What does the starting design look like, and how does it sit on its target? The target is the bacterial 50S ribosomal protein L5, a part of the large ribosomal subunit. The binder is a minibinder of 68 residues. Every structure and every binding effect described here is computed, not measured: plausible, but only a prediction.

The target's sequence: MRDEIMRNIDRVVVNVGVGTFRKNAGFEDKILPYISDTIAVITGQRPAPVPAKASIAEFKVRKGDIVGLKATLRGRRMSDFLMKLVNVVLPRLRDFRGMPLTAVDSTGNLNVGLGTQAVFPEVDMDKSVVEFGLQVTAVAKHKDRDKMIEIYRKLGVPLQM

The starting binder's sequence: MKMTLLEAQEEFEDILENSGKYSEEEFKEAMKKLIKKARESLNEELLEQFKEFMGSYGGFDPLFKEVE

The predicted pose of the binder on its target:
């Protein structure tokens, strides 16, 4: 499984939007550190912040506000995360009827939206500060959708027929 | 040329990281152009994921209503 991932997947990108929490008390000193630490535990890698570089009054964004956290995983961190995603996380989804083939784009990337961090085994929701979603993209090494669909099925990704 | 979901997310982040170069109107127009490209490129599943992504970054998802 690990060797198949390493041969066919370039990187995994994990994106977490945090901008909706900016209005909450304790955003900078409690919420943002909690989310950052949680991503680090889940992925094995501390995420990089995505700041706004100007004030955007319509959206109540101030210059320097952290609105996102991003982790780009390669190598062993990537393979460990994907093995966990496929073998533990995806089977635990509430109504698991498989993933639609439309989750695989024309370049062969697999795109997974997770509504809550609770799907990860490392997360104890009784100790959670907030509930947040994650957007996960596995970036294909091969720009061949049909080939990558076969590879994802071999890896155990539950793609529908 | 069709963009992927990751490319749409990366362009969104680039607009944010370069927001100091835009007026507020230019920023909004850049986001609307991105949404238009995403609608033309992404399937329904991936477009919904992109909308959720933009919402999570600070409520940018209402801009979808301003783009036909």
């Amino acid at each position: 499984m690990r060797d198949e991932i390493m041969r066919n997947i370039d990187r995994v990108v994990v994106n977490v939007g945090v901008g909706t929490f900016r209005k909450n008390a304790g955003f900078e000193d409690k919420i943002l550190p909690y989310i950052s630490d949680t991503i680090a535990v889940i992925t094995g890698q501390r995420p990089a912040p995505v700041p706004a570089k100007a004030s955007i009054a319509e959206f109540k964004v101030r210059k320097g506000d952290i609105v996102g956290l991003k982790a780009t995983l390669r190598g062993r961190r990537m393979s460990d995360f994907l093995m966990k995603l496929v073998n533990v996380v995806l089977p635990r989804l509430r109504d698991f009827r498989g993933m639609p083939l439309t989750a695989v784009d024309s370049t062969g990337n697999l795109n997974v939206g997770l509504g809550t961090q609770a799907v990860f085994p490392e997360v104890d929701m009784d100790k959670s500060v907030v509930e947040f979603g994650l957007q996960v993209t596995a970036v294909a090494k091969h720009k061949d959708r049909d080939k990558m669909i076969e590879i994802y099925r071999k890896l155990g990704v539950p793609l529908q027929m | 040329m069709k963009m992927t979901l990751l490319e749409a997310q990366e362009e969104f982040e680039d607009i944010l990281e370069n927001s100091g170069k835009y007026s507020e109107e230019e920023f909004k127009e850049a986001m609307k152009k991105l949404i238009k490209k995403a609608r033309e490129s992404l399937n329904e599943e991936l477009l919904e994921q992109f909308k959720e992504f933009m919402g999570s970054y600070g409520g940018f998802d209402p801009l979808f209503k301003e783009v036909e």

Three stretches of the binder do most of the touching. Helix 1 lies along the target's strands, with Leu6 against Val13 and Thr137, and Glu13 against Val50 while also forming a salt bridge with Lys70. Helix 2 and the short helix 4 meet a target loop around Ile56 and Phe59, chiefly through the binder's Phe27, Phe60 and Leu63. Helix 3 brings Tyr57 to the target's Gly17, Val50, Val67 and Gly68, and Leu46 to Asp105 and Asn111. Each variant below is built on the best design so far, called the parent sequence.

### Tyrosine at position 6

What happens when Leu6, on helix 1, becomes an aromatic residue with a hydroxyl group, L6Y? The variant is a far poorer predicted binder, so the parent sequence keeps Leu6. The leucine rests against the target's Val13 and Thr137. Tyr6 keeps both, adds Val139 and forms a hydrogen bond to Arg11, so its own contacts do not explain the drop. Nearby, though, Glu13 loses Val50 and Leu16 loses its backbone hydrogen bond with Lys53. The larger side chain may disturb how helix 1 sits.

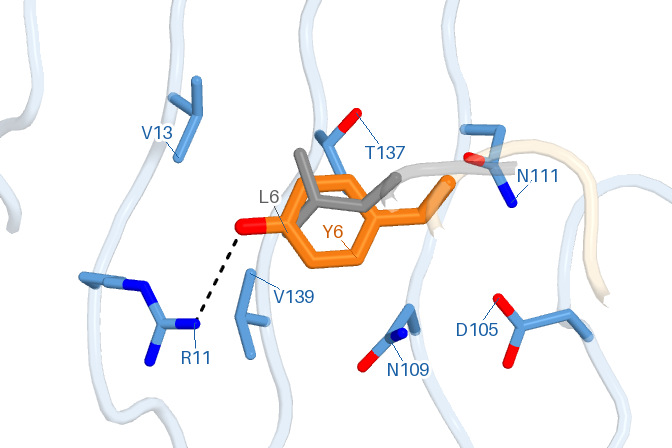
L6Y on the binder, with the old side chain in gray, the new one in orange and the target's Arg11, Val13, Asp105, Asn109, Asn111, Thr137 and Val139 in blue. Throughout, dashed lines are the polar contacts of just the one model drawn; some don't hold up in repeat predictions, and the text doesn't count them.

### Aspartate at position 13

Does it matter if the acid at position 13 is one carbon shorter, as in E13D? Hardly: this variant and the parent sequence are about equal as predicted binders, and Glu13 stays. Both side chains lie against the target's Val50 and form a salt bridge with Lys70. Keeping the negative charge probably explains why so little changes.

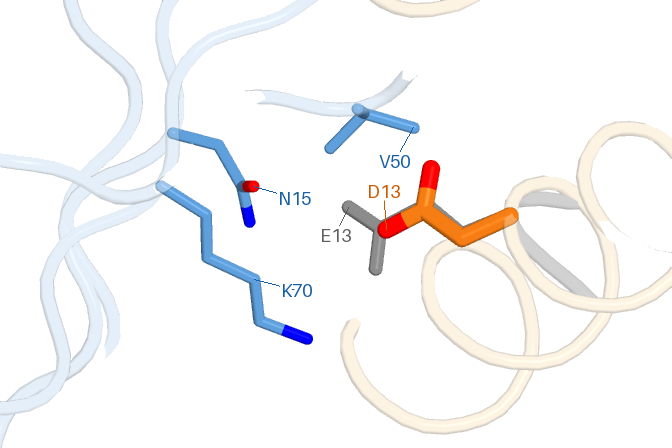
E13D on the binder, shown with the target's Asn15, Val50 and Lys70.

### Glycine at position 43

Can the loop residue Asn43 lose its side chain altogether, N43G? It can at no clear cost: the variant is about as good a predicted binder as the parent sequence, which remains unchanged. Asn43 touches the target's Thr102 and hydrogen-bonds to its backbone; Gly43 has no lasting contact with the target. Gln49 also loses its contacts with Asn111. The likely reading is that the Asn43 contacts contribute little.

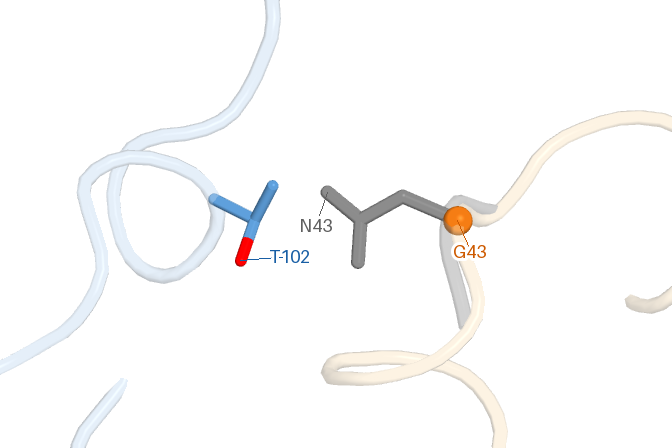
N43G on the binder, shown with the target's Thr102.

### Histidine at position 9

What does a ring do in place of the amide at position 9 of helix 1, Q9H? The result is no real change in predicted binding, and Gln9 is kept. Gln9 only grazes the target's Asn15, Gln135 and Thr137, while His9 grazes Asn15 and Gln135. With so little contact before or after, a small effect is unsurprising.

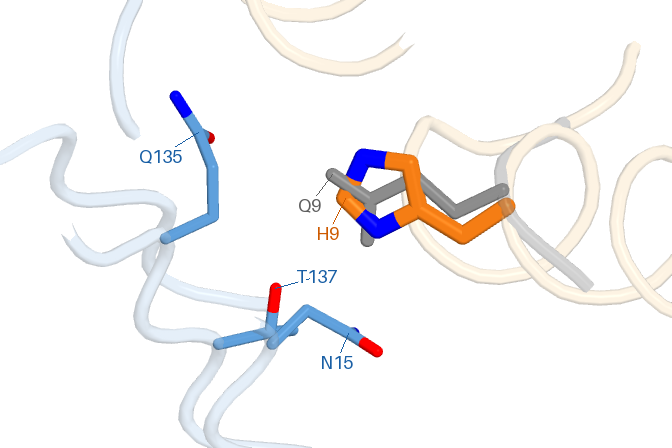
Q9H on the binder, shown with the target's Asn15, Gln135 and Thr137.

### Phenylalanine at position 13

If a shorter acid makes no difference at position 13, what about a large aromatic side chain, E13F? This one is a poorer predicted binder, and the parent sequence holds on to Glu13. Phe13 still lies against the target's Val50 and also touches Asn15 and Lys70, but the salt bridge with Lys70 is gone. Leu16 loses its backbone hydrogen bond with Lys53 as well. A bulky ring may fit poorly here, though the contacts do not settle the matter.

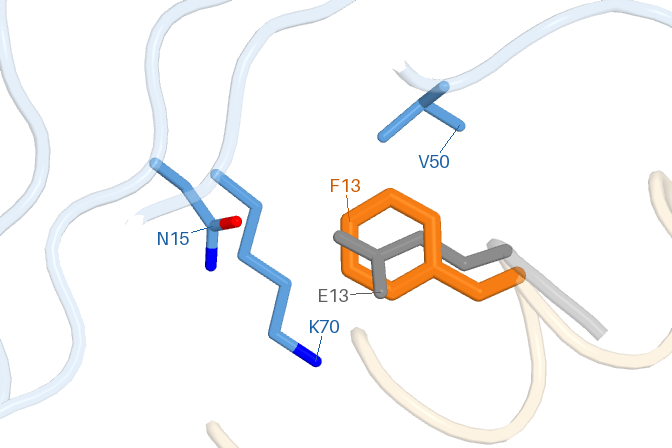
E13F on the binder, shown with the target's Asn15, Val50 and Lys70.

### Positions 19, 24, 43 and 57 together

How does the binder fare with four replacements at once, S19R + E24K + N43M + Y57L? As a predicted binder it is far poorer, and none of the four is carried forward. Arg19 touches the target's Ala54 and Ile56 but lacks the hydrogen bonds Ser19 makes to the backbone of Lys53 and Ala54. Lys24 keeps only Glu58, losing Ile56, Ala57 and the backbone hydrogen bonds. Met43 still touches Thr102. Leu57 retains Val67 alone, where Tyr57 also reaches Gly17, Val50 and Gly68 and hydrogen-bonds to Asn15. The binder's Lys28 loses its salt bridge with Glu58 too. The blame cannot be divided among the four.

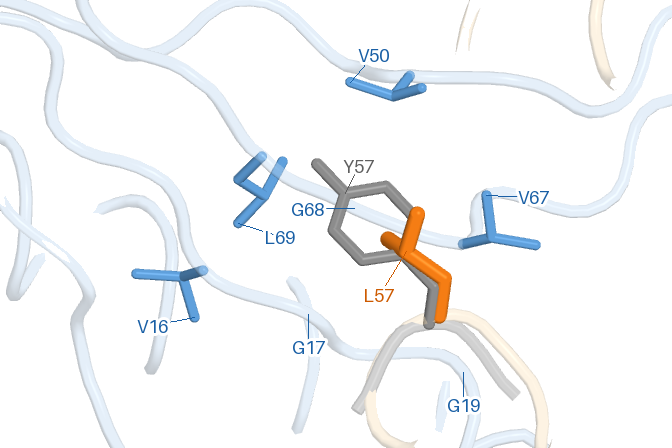
Y57L on the binder, shown with the target's Val16, Gly17, Gly19, Val50, Val67, Gly68 and Leu69.

### Aspartate at position 20

What if Gly20, near the end of helix 1, gains a negatively charged side chain, G20D? The variant is a better predicted binder and becomes the new parent sequence. Gly20 merely grazes the target's Lys53 and Ala54, whereas Asp20 settles against Lys53. Opposite charges may favor that pairing, although no salt bridge appears. The binder's Glu17 also gains contact with Val50 and Pro51.

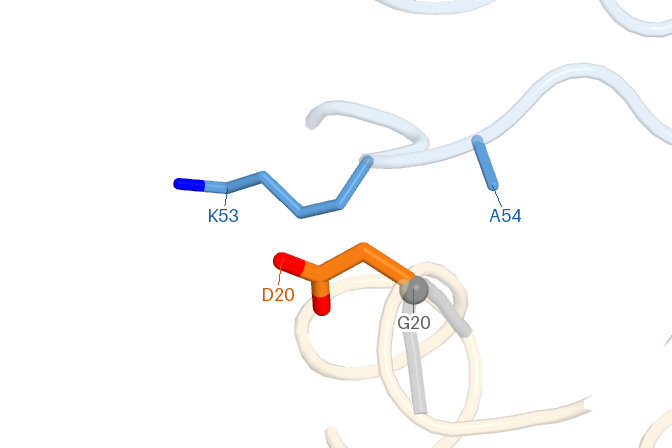
G20D on the binder, shown with the target's Lys53 and Ala54.

### Positions 6, 10, 46 and 63 together

With Asp20 now in place, can the binder's nonpolar residues be reshaped and one acid shortened, L6F + E10D + L46I + L63F? This variant is a far poorer predicted binder, and the parent sequence stands. Phe6 keeps the target's Val13 and Thr137 and adds Val139. Asp10 no longer makes Glu10's salt bridge with Lys70. Ile46 touches Thr102 instead of Ala103, Asp105 and Asn111, while Phe63 stays on Phe59. Losing the charge pairing at Lys70 may contribute, but the four effects cannot be separated.

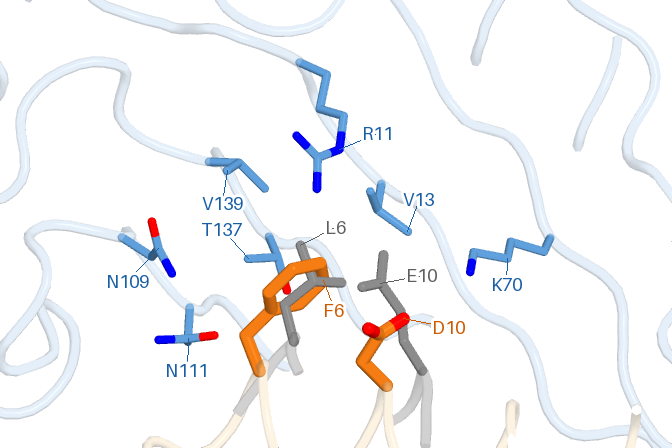
L6F and E10D on the binder, shown with the target's Arg11, Val13, Lys70, Asn109, Asn111, Thr137 and Val139.

### Arginine at position 28

Is Lys28 on helix 2 needed as such, or will another positive residue serve, K28R? Either appears to serve: predicted binding is about the same, and Lys28 remains. Both side chains lie against the target's Glu58 and form a salt bridge with it. The preserved positive charge is the probable reason.

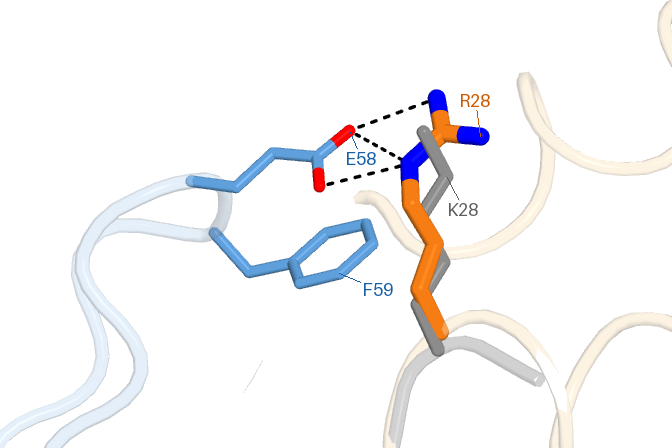
K28R on the binder, shown with the target's Glu58 and Phe59.

### Positions 13, 16, 49 and 68 together

What comes of making three contact positions more nonpolar or differently shaped, and removing a charge near the end of the chain, E13I + L16I + Q49M + E68Q? The variant is a better predicted binder, and all four replacements join Asp20 in the parent sequence. Ile13 keeps the target's Val50 but gives up the salt bridge with Lys70 and a hydrogen bond to Asn15. Ile16 trades a backbone hydrogen bond with Lys53 for contact with Val50 and Ala52. Met49 touches Asn111, Val112 and Gln135, and its backbone hydrogen-bonds to Gln135. Position 68 has no lasting contact before or after. Nonpolar side chains plausibly suit Val50, Ala52 and Val112, but no single replacement can claim the gain.

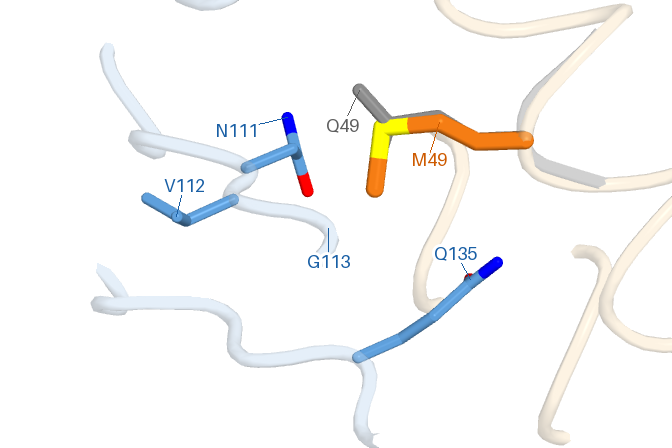
Q49M on the binder, shown with the target's Asn111, Val112, Gly113 and Gln135.

### Positions 6, 46, 55 and 66 together

Can helix 1 do with a much smaller residue at position 6 while charges shift elsewhere, L6A + L46E + G55D + E66A? It is a poorer predicted binder, and nothing is carried forward. Ala6 only brushes the target's Asn109 and Thr137, losing Leu6's contact with Val13. Glu46 has just slight contact with Thr102, Asp105 and Asn111, where Leu46 sits firmly against the last two. Asp55, like Gly55, grazes Thr20. Ala66 removes a negative charge that lies near the target's Glu58. The lost nonpolar contact at positions 6 and 46 is a likely cost, though the shares are unknown.

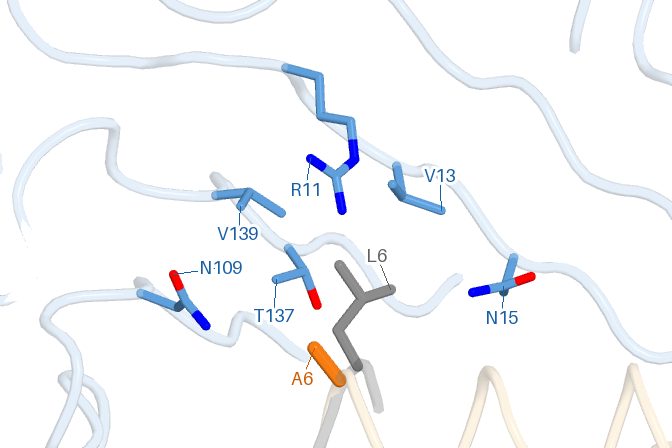
L6A on the binder, shown with the target's Arg11, Val13, Asn15, Asn109, Thr137 and Val139.

### Positions 10, 27, 46 and 60 together

What if the two phenylalanines facing the target's Phe59 become polar, along with changes at positions 10 and 46, E10D + F27H + L46F + F60Q? The outcome is a far poorer predicted binder, so the parent sequence stays as it is. His27 keeps Ile56 and hydrogen-bonds to Glu58 but loses Phe59. Gln60 has no lasting contact, where Phe60 lies against Phe59 and Val61. Asp10 keeps the salt bridge with Lys70, and Phe46 adds Ala103 to Asp105 and Asn111. Losing aromatic contact with Phe59 is a plausible cause, but the variant does not isolate it.

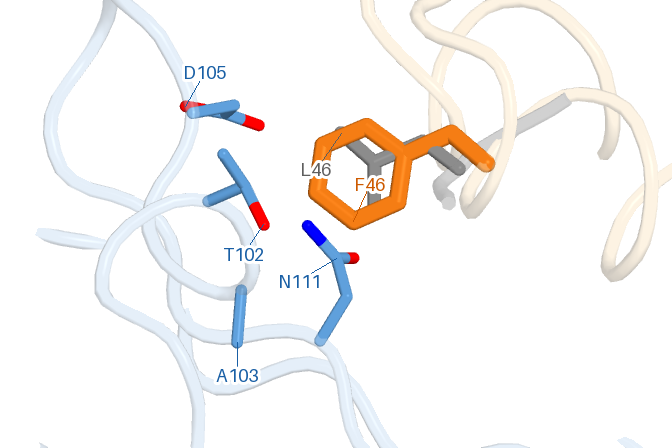
L46F on the binder, shown with the target's Thr102, Ala103, Asp105 and Asn111.

### Methionine at position 13

Does the shape of the nonpolar side chain at position 13 matter, I13M? Not noticeably: the two are about equal as predicted binders, and Ile13 is retained. Both touch the target's Val50, and Met13 also reaches Lys70. Their shared nonpolar character probably accounts for the similar result.

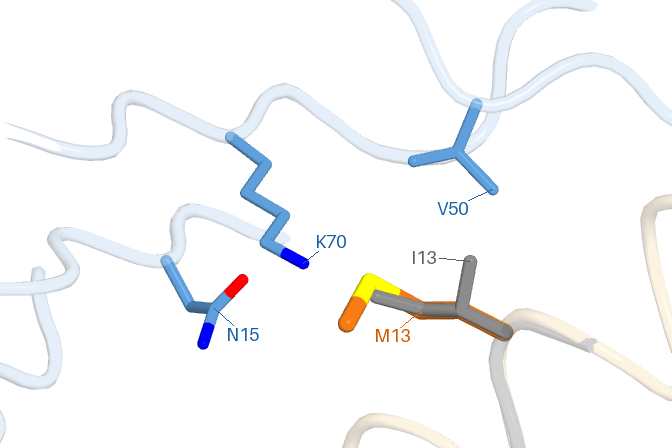
I13M on the binder, shown with the target's Asn15, Val50 and Lys70.

### Lysine at position 24

What follows from reversing the charge at position 24 on helix 2, E24K? Predicted binding holds about level, and Glu24 stays in the parent sequence. Glu24 lies against the target's Ile56 and hydrogen-bonds to the backbone of Ala57; Lys24 has no lasting contact. Those interactions may be worth little, since losing them has no clear effect.

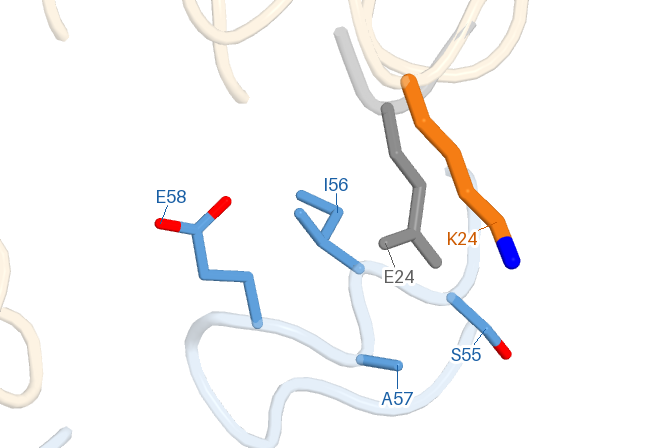
E24K on the binder, shown with the target's Ser55, Ile56, Ala57 and Glu58.

### Lysine at position 57

Can a long, charged side chain stand in for the aromatic one at position 57 of helix 3, Y57K? The variant is a poorer predicted binder, and Tyr57 is kept. Tyr57 lies against the target's Gly17, Val50, Val67 and Gly68, but Lys57 only skims Thr20. Asn43 also loses Thr102, while Phe12 and Ile16 gain contact with Val67. A charged side chain is probably a poor match for the nonpolar surface at Val50 and Val67.

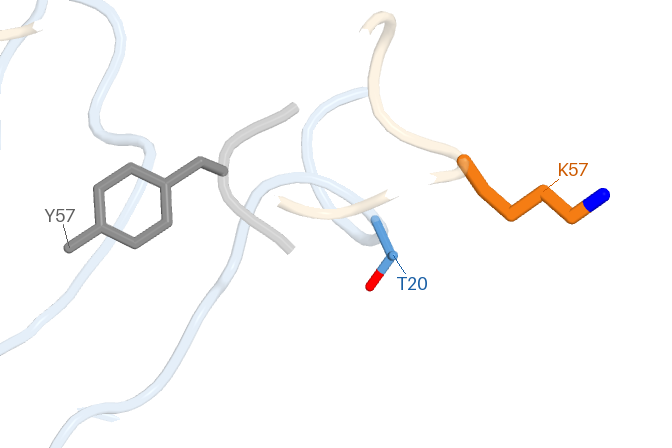
Y57K, with the old binder laid onto the new pose, shown with the target's Thr20.

### Positions 4, 20, 27 and 57 together

How does the binder respond to changes at four contact points spread across it, T4H + D20W + F27L + Y57L? It is a far poorer predicted binder, and the parent sequence keeps all four original residues. The binder settles in a different position. His4, Trp20 and Leu27 have no lasting contact with the target, so Thr4's contacts with Asp105 and Thr107, Asp20's with Lys53 and Phe27's with Ile56 and Phe59 are all gone. Leu57 keeps only Val67. With the whole binder displaced, no one replacement can be held responsible.

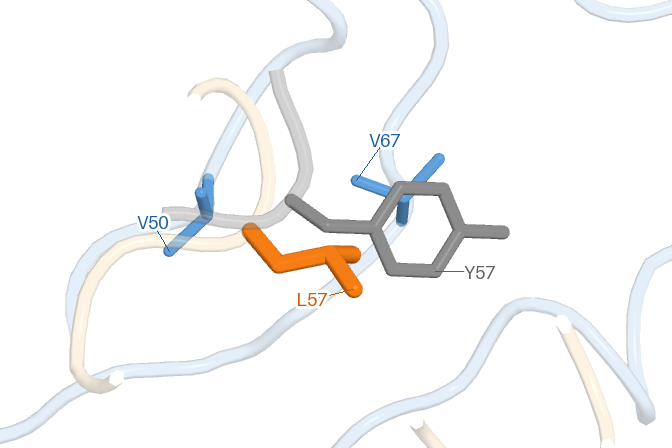
Y57L, with the old binder laid onto the new pose, shown with the target's Val50 and Val67.

### The best design

Which sequence stands at the end? It is the one carrying G20D + E13I + L16I + Q49M + E68Q, a far better predicted binder than the starting design.

The final binder's sequence: MKMTLLEAQEEFIDIIENSDKYSEEEFKEAMKKLIKKARESLNEELLEMFKEFMGSYGGFDPLFKEVQ

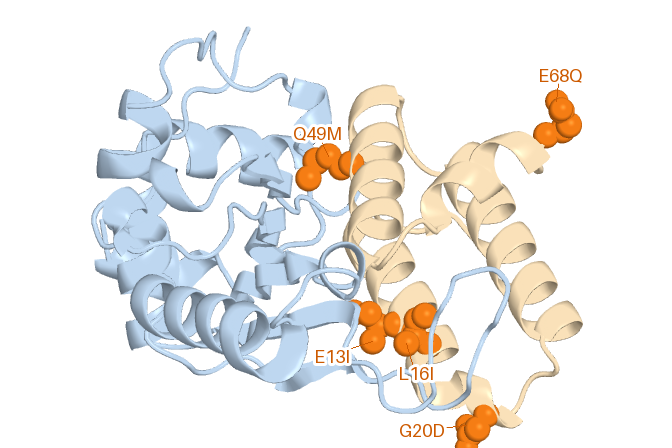
The whole final complex, with the target in pale blue, the binder in pale orange and the side chains that differ from the start as orange spheres.

### What this target wants from a binder

Which positions carry the interface? The predictions favor leucine at position 6, against the target's Val13 and Thr137. Tyrosine alone is far poorer there, and phenylalanine and alanine appear only in losing groups. They also favor tyrosine at position 57, against Gly17, Val50, Val67 and Gly68: lysine alone is poorer, and leucine occurs only in groups that do far worse.

Where does chemistry leave room? At position 13, aspartate matches glutamate and methionine matches isoleucine, each in its own parent sequence, but phenylalanine is poorer. Isoleucine at 16 and methionine at 49 belong to a winning group, so their separate worth is unknown. Asparagine 43, glutamine 9 and glutamate 24 each tolerate the single replacement tried. Position 28 accepts lysine or arginine, both paired with Glu58.

Where does charge help? Aspartate at position 20, beside the target's Lys53, is the one gain seen from a single replacement. An acid at position 10 can pair with Lys70, but shortening it has been tried only within losing groups.

What is best avoided? The predictions advise against a large aromatic at position 6 or 13 and a lysine at 57. More tentatively, they favor keeping Phe27 and Phe60 against the target's Phe59, and Leu46 near Asp105 and Asn111, since changes there appear only in losing groups. Added contacts alone are no guide: Tyr6 gains several and still fares far worse.